Mutational analysis of a minibinder for glutathione-specific gamma-glutamylcyclotransferase

The target was a glutathione-specific gamma-glutamylcyclotransferase from Hyphomicrobiales, possibly a single domain of the protein. Its binding site combined loops, part of a strand and an adjoining helical surface. All structures and outcomes described here were predicted computationally, and none was verified by experiment.

Target sequence: MTIRELGEKAQSIWVFGYGSLIWNPGFRYGNAQLGLLHGAHRSLSIISHHHRGTPERPGLVFGLTRGGSCRGMAFEVAADDWAEVKAYLDARELVTRVYRDVMRPVTLCDGRKVSALAYVVDERHEQFAGALSPEAQLAMIRAGIGISGRNVDYVLNTAQHLAKLGIYDKPLMQLAAELAKDANIQAA

Starting sequence of the 90-residue minibinder: MKKLKINFKEGLAGMTLSEFLKYLREKYAPGEPPILYENKKMKISVVNTGKLFIVSLILYKEDGKTIKKIKTKVLTAEEAEEYLEKVLNQ

Here is the predicted structure of the unmutated complex.
């Protein structure tokens, strides 16, 4: 059974968001709650040549990379809505094929364990930068400006949204703290 | 060792790859504009982040203007030397 076909057998299907999907899902859902995705972690490891950087001064955007776990938001989608929601998410997430759609175990904050759709990094993709030091990440983020704006604003905005939800991503918080020092000189 | 022809501001033309990387490590400060190498087939951008170099290989289509593909790597100085030598001497 394909992920698209899940709506034919299940009452509902879960979707996991780790970044902008959390505050801007853009699809209909019935229930949303915090959850822990197992087997992948949020990382700032995807090279951006267009939206948050240029080919000459690339930026970085988030992905889920293999290993560990990730605190995020799980959205419950009714079976009747699934085909439309899956098509929307594929159009949003699979454009460059840097991400792959997979089903992953998520522990909901209410204690239930569910299988949720997540878009994880294809680590063979040329846009995957691998493990970057905080120094390299900061250098790219500070310099990256693309058609969607400054890479700094993308990173700070993500950190702010996660913090409001009580999601404590220590590496991201440390990057955001360093970037916030720069923001005292210019408007964020 | 094959000599690279690099068309920079300030005239880095004629440097060997080793001389170029020594320049990057010793004189090219983090945060400065990218060092660019360009011909009809490609553009190479090198950005110094302090300890690592961000190297973008920008490949052109046959018209020499339209971007066909972009490859970006984050490399140590030694890795950048090996990569650039391979790219420029093939």
């Amino acid at each position: 059974m394909t992920i698209r076909e899940l709506g034919e057998k299940a009452q509902s299907i879960w979707v996991f968001g780790y970044g902008s999907l959390i505050w801007n899902p853009g699809f209909r859902y019935g229930n949303a709650q915090l959850g822990l995705l197992h087997g992948a972690h949020r990382s700032l490891s995807i090279i951006s040549h267009h939206h948050r950087g240029t080919p000459e001064r690339p930026g970085l955007v988030f992905g889920l990379t293999r290993g560990g776990s990730c605190r995020g938001m799980a959205f419950e989608v009714a079976a009747d809505d699934w085909a439309e929601v899956k098509a929307y998410l594929d159009a949003r997430e699979l454009v460059t094929r840097v991400y792959r759609d997979v089903m992953r175990p998520v522990t909901l904050c209410d204690g239930r364990k569910v299988s949720a759709l997540a878009y994880v990094v294809d680590e063979r993709h040329e846009q995957f930068a691998g493990a970057l030091s905080p120094e390299a990440q900061l250098a790219m983020i500070r310099a990256g400006i693309g058609i969607s704006g400054r890479n700094v604003d993308y990173v700070l905005n993500t950190a702010q949204h996660l913090a409001k939800l009580g999601i404590y991503d220590k590496p991201l918080m440390q990057l955001a703290a360093e970037l916030a020092k720069d923001a005292n000189i210019q408007a964020a | 060792m094959k000599k690279l022809k690099i068309n920079f501001k300030e005239g880095l033309a004629g440097m060997t790859l080793s001389e170029f990387l020594k320049y990057l490590r010793e004189k090219y400060a983090p945060g400065e504009p990218p060092i660019l190498y360009e011909n009809k087939k490609m553009k190479i951008s090198v950005v110094n982040t302090g300890k690592l170099f961000i190297v973008s290989l920008i490949l052109y289509k046959e018209d020499g203007k339209t971007i066909k593909k972009i490859k970006t790597k984050v490399l140590t100085a030694e890795e950048a030397e090996e990569y650039l030598e391979k790219v420029l001497n093939q």

Initially, the target loop bearing Pro55, Glu56, Arg57 and Pro58 lay against the binder's strands, where binder Lys43 formed a salt bridge and Ser45 and Ser56 made hydrogen bonds to the loop's backbone. Target Ile47 and His49 met the binder's fourth strand, while the target's helical Ala136, Ala139 and Met140 faced the second and third. Each step mutated the parent sequence, meaning the best design up to that point.

1. K43E with K71R was predicted to weaken binding greatly, and both mutations were discarded. Binder Lys43, on the second strand, had formed a salt bridge with target Glu56, whereas binder Lys71 had no steady contact. The variant could not be placed reliably on the target. Repulsion between the glutamates was a plausible cause, although K43E was not tested alone.

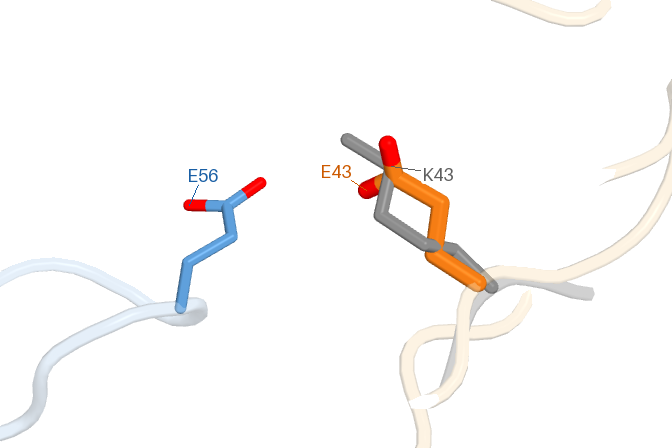
K43E overlaid on the parent's pose beside target Glu56, with the old side chain in gray, the new one in orange and target residues in blue. Dashes in these pictures mark polar contacts in a single prediction; a bond that most other predictions lack is treated as absent in the text.

2. T72V was expected to enhance affinity substantially, and the variant became the parent sequence. On the binder's fourth strand, threonine had touched target Ile47 and hydrogen-bonded to target His49. The similarly sized valine gave up that bond and rested against target Ile47 and Pro58, suggesting that a small nonpolar group suited this patch. Elsewhere, binder Leu36 and Leu52 gained contacts, while binder Lys69 lost its salt bridge to target Glu126.

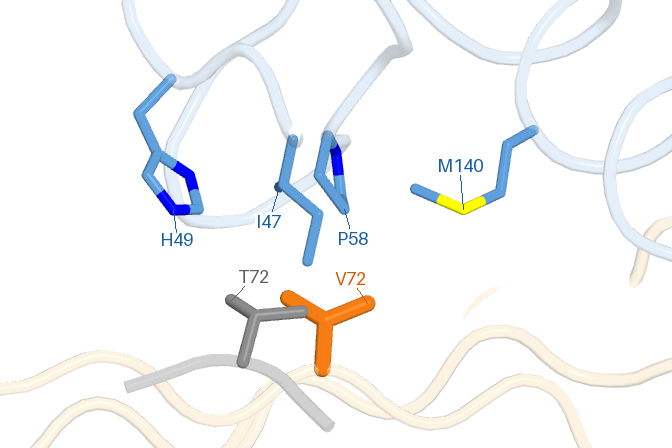
T72V with target Ile47, His49, Pro58 and Met140.

3. With I54L and K69G, predicted binding was reduced, so the parent sequence was retained. On the third strand, binder Leu54 met target Pro58 and Met140 as isoleucine had, and binder position 69 still only grazed target Glu126. Binder Leu52, however, lost contact with target Ala136 and Ala139. Altered branching or a more flexible backbone may have disturbed the fit.

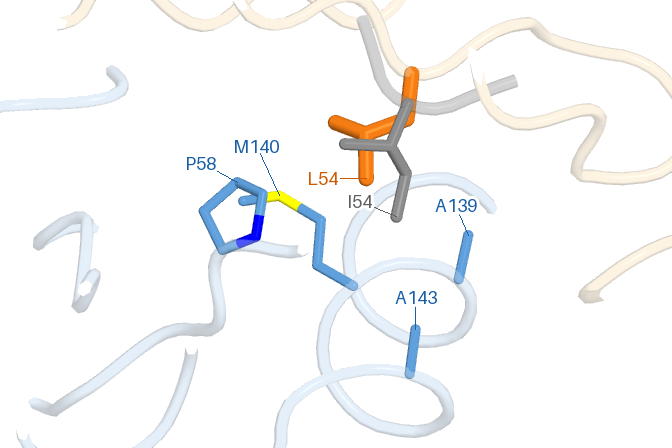
I54L with target Pro58, Ala139, Met140 and Ala143.

4. T49W and I58L together were predicted to impair binding severely and were not kept. Binder Thr49 had lain against target Ala139, and binder Ile58 against target Pro55 and Glu56. No dependable complex emerged, leaving crowding by tryptophan and a poorer fit of leucine to the loop as possible explanations.

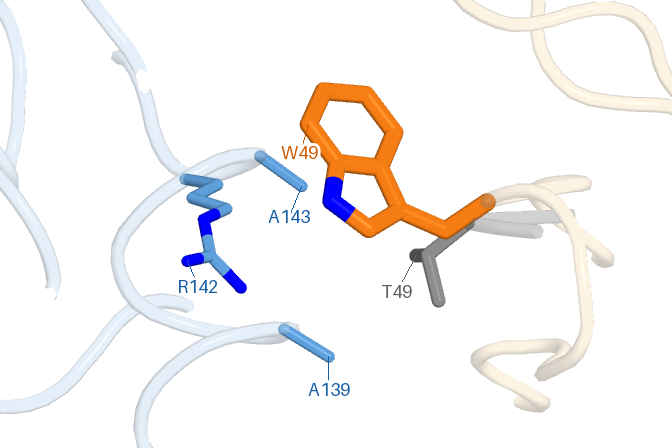
T49W with target Ala139, Arg142 and Ala143.

5. After P34E and I70H, predicted binding was essentially unchanged, and the parent sequence stood. Binder His70 preserved isoleucine's contacts with target His49 and Pro55, reached Pro58 and hydrogen-bonded to the Pro55 backbone. Binder position 34 lost contact with target Arg57, which instead engaged binder Gly31 and Glu32. Gains and losses may have offset each other.

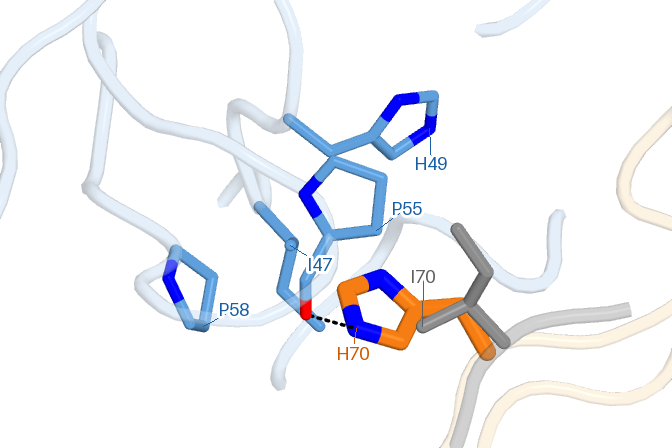
I70H with target Ile47, His49, Pro55 and Pro58.

6. V47L with S56V was expected to reduce affinity sharply, and the pair was dropped. Binder Val47 had touched target Arg57, and binder Ser56 had hydrogen-bonded to the backbone of target Pro55. The variant's placement was uncertain. Valine lacks the hydroxyl for that bond and leucine adds bulk, so either mutation could have unsettled the target loop's seating.

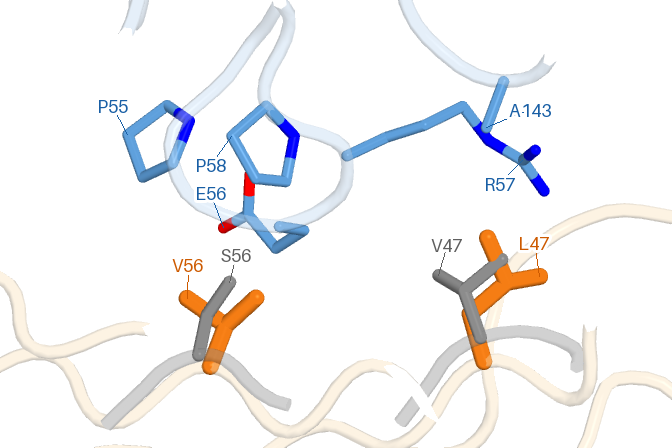
V47L and S56V overlaid on the parent's pose, with target Pro55, Glu56, Arg57 and Pro58.

7. I54T was predicted to weaken binding markedly and was rejected. Binder Thr54 still touched target Pro58 but no longer reached Met140, and binder Leu52 lost target Ala136 and Ala139. This single mutation suggested that position 54 needed more nonpolar surface than threonine offered.

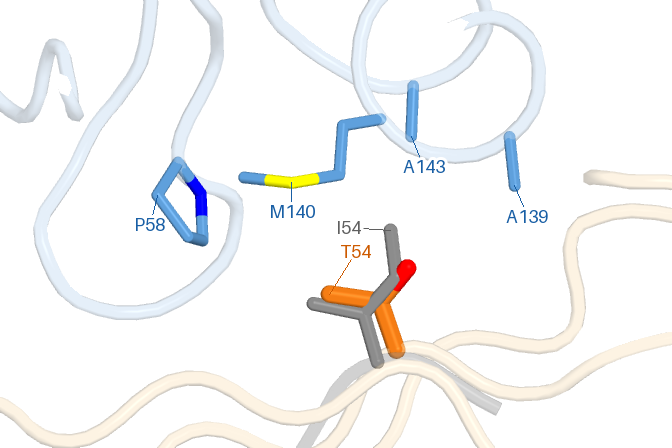
I54T with target Pro58, Ala139, Met140 and Ala143.

8. With T49I and I58H, predicted binding was greatly reduced, and neither was carried forward. The former contacts of binder Thr49 with target Ala139, and of binder Ile58 with target Pro55 and Glu56, gave way to an unreliable model. Both replacements of Ile58 had now fared badly, hinting that its shape mattered, but each had accompanied a mutation at position 49.

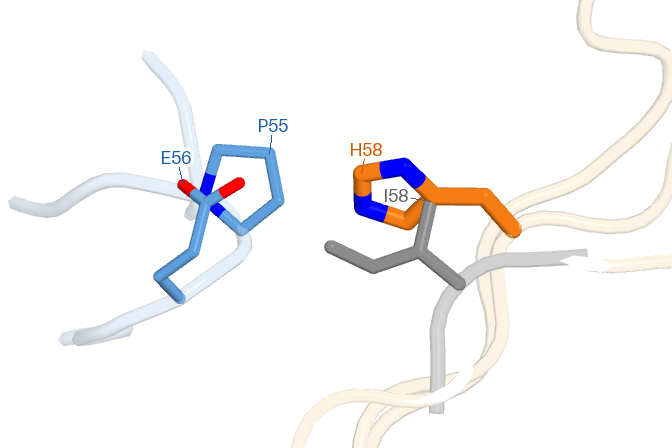
I58H with target Pro55 and Glu56.

9. T49Q with V55I was predicted to impair binding considerably, leaving the parent sequence in place. The longer binder Gln49 reached target Ala143 as well as Ala139, while binder position 55 had no steady target contact before or after. Packing was lost between binder Lys43 and target Glu56, and between binder Leu52 and target Ala136. This step alone could not assign those losses to either mutation.

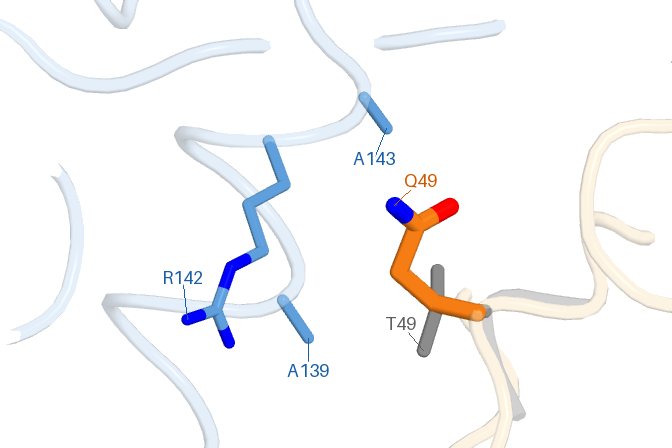
T49Q with target Ala139, Arg142 and Ala143.

10. L36A and V72I were expected to reduce affinity strongly and were set aside. Shortening binder Leu36, on the first strand, removed its contact with target Glu56. Binder Ile72 met target Ile47 and Pro58 as valine had, but binder Leu52 lost target Ala136. Reduced support for the target loop or excess bulk at position 72 may have been responsible.

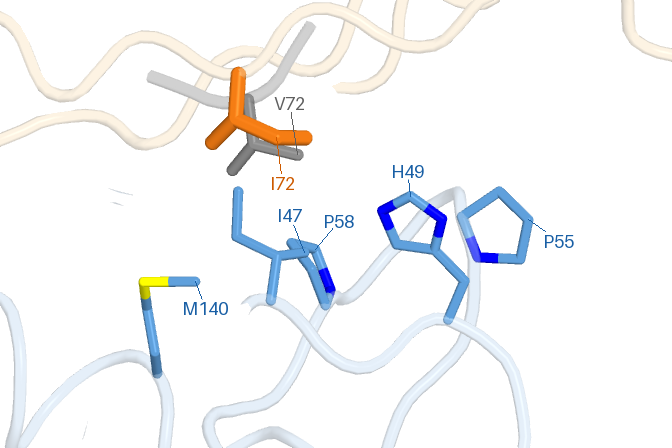
V72I with target Ile47, His49, Pro55, Pro58 and Met140.

11. A29K with T49Q was predicted to strengthen binding, and both entered the parent sequence. Where threonine had simply touched target Ala139, binder Gln49 also hydrogen-bonded to its backbone and reached target Ala143. Binder position 29, in a loop, had no steady contact in either form. The hydrogen bond had been absent in step 9, so any benefit of glutamine apparently depended on the accompanying mutation.

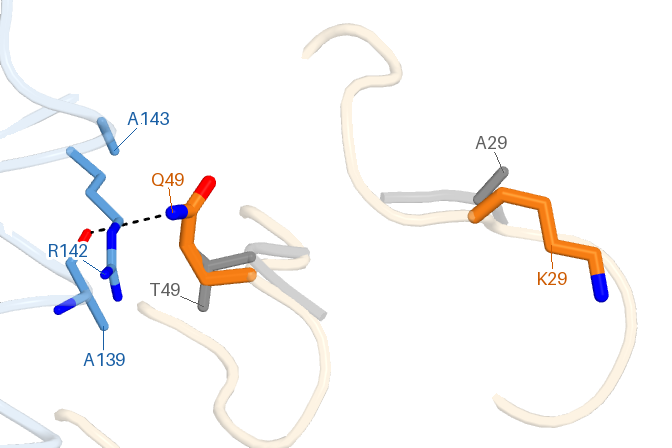
The T49Q and A29K variant with target Ala139, Arg142 and Ala143.

12. K69S with V72E was predicted to weaken binding drastically, and the parent sequence was kept. Binder Lys69 had only brushed target Glu126, whereas binder Val72 had sat against target Ile47 and Pro58. No trustworthy bound arrangement was found. Burying a charge in that nonpolar patch seemed the likelier cause, in keeping with step 2, though it was not isolated.

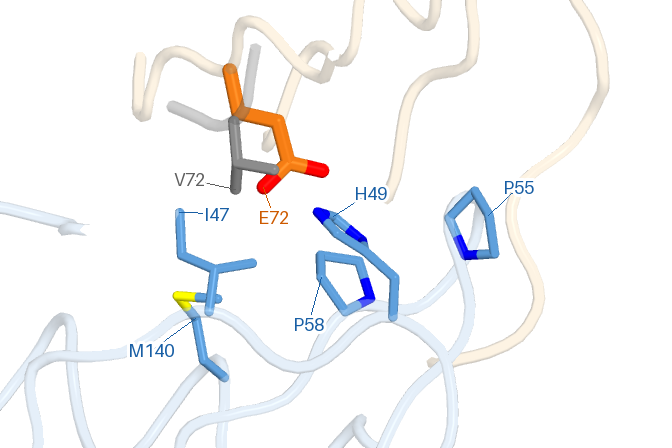
V72E overlaid on the parent's pose, with target Ile47, His49, Pro55, Pro58 and Met140.

13. With L24V and P34A, predicted binding was improved, and this variant became the parent sequence. Binder position 24, in the first helix, had no steady target contact before or after. Binder Ala34 lost proline's contact with target Arg57, but the binder's Gly31 backbone gained a hydrogen bond to that arginine. Binder Pro33 and Lys69 settled against target Glu56 and Glu126, respectively, while binder Leu52 lost target Ala136 and Ala139. Removing proline may have let the binder loop adjust, as in step 5, although L24V could also have contributed.

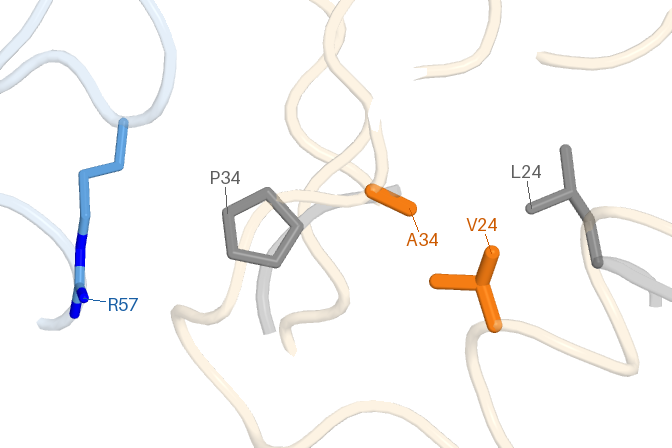
The P34A and L24V variant with target Arg57.

14. I54W was expected to reduce affinity greatly and was not adopted. Binder Ile54 had fitted against target Pro58 and Met140, and the variant could not be positioned with confidence. The indole ring was probably too large. Together with the leucine and threonine variants, this pointed to a preference for isoleucine's size, shape and nonpolar character.

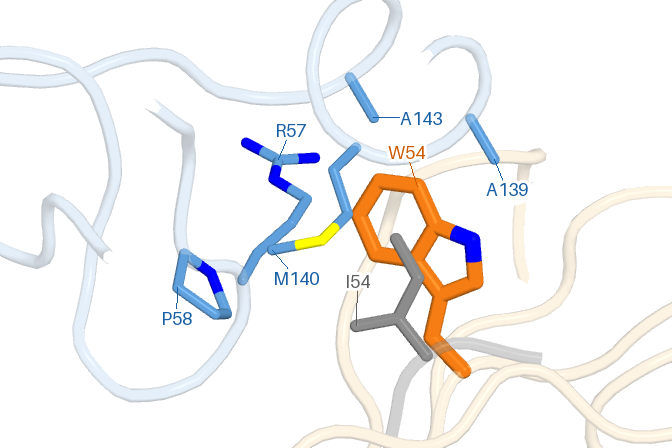
I54W with target Arg57, Pro58, Ala139, Met140 and Ala143.

15. G31E was predicted to impair binding, so glycine was retained. The backbone hydrogen bond from this binder loop to target Arg57 survived, but glutamate added no salt bridge. Binder Gln49 meanwhile lost its hydrogen bond to target Ala139 and its contact with target Ala143. A side chain at position 31 may therefore have shifted the binder's seating.

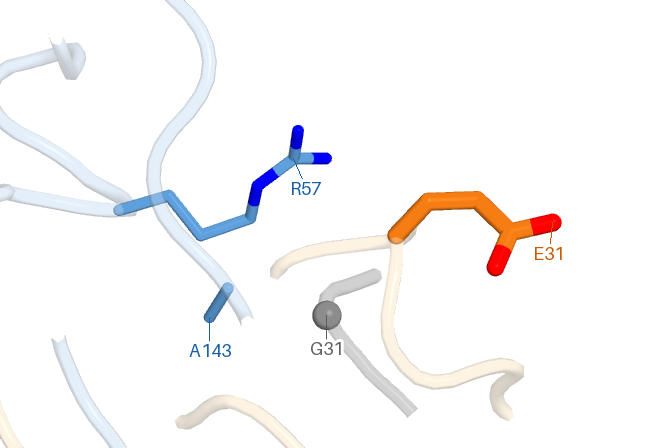
G31E with target Arg57 and Ala143.

16. With G31S and Q49D, predicted binding was reduced, and both were discarded. Binder Ser31 kept the backbone bond to target Arg57. The shorter binder Asp49 still touched target Ala139 but lost the hydrogen bond and the reach to Ala143, consistent with its lack of an amide donor. Binder Ile54 also lost target Pro58, and binder Ser56 its bond to target Pro55. The two mutations' effects could not be separated.

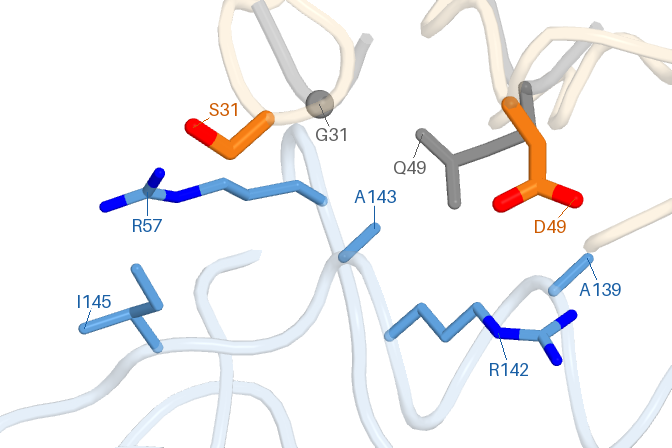
Q49D and G31S with target Arg57, Ala139, Arg142, Ala143 and Ile145.

The best design overall arose in step 13 and carried L24V, A29K, P34A, T49Q and T72V. Its predicted binding was greatly improved over the start, and its interface was modelled with confidence.

Final sequence: MKKLKINFKEGLAGMTLSEFLKYVREKYKPGEPAILYENKKMKISVVNQGKLFIVSLILYKEDGKTIKKIKVKVLTAEEAEEYLEKVLNQ

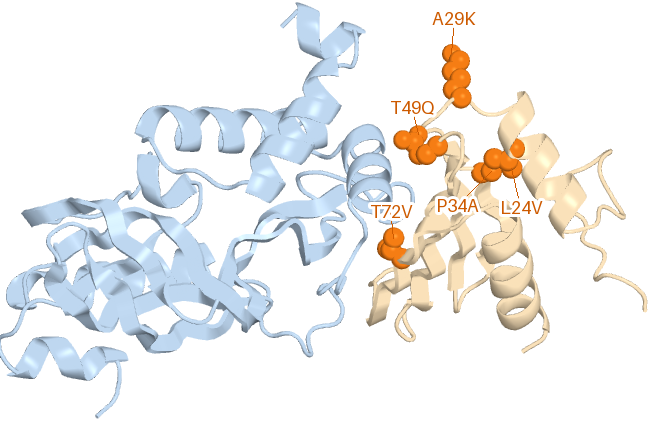
The whole final complex, with the target in pale blue, the binder in pale orange and side chains that differ from the start as orange spheres.

For this target, the predictions favored closely fitted, branched nonpolar side chains around target Ile47, Pro58 and Met140, with the clearest evidence for binder Val72 and Ile54. Along target Pro55 to Arg57, the favored binder offered a positive charge at Lys43, small hydrogen-bonding groups at Ser45 and Ser56, and aliphatic packing from Val47 and Ile58, although none of these was tested alone. Glycine was preferred at binder position 31, and glutamine at position 49 appeared useful when it bonded to the backbone of target Ala139. The predictions argued against polar or very bulky residues at binder position 54 and glutamate at 31. Less certainly, because the mutations came in pairs, they also disfavored acidic residues at binder positions 43, 49 and 72, replacement of Ile58 and loss of the Ser56 hydroxyl.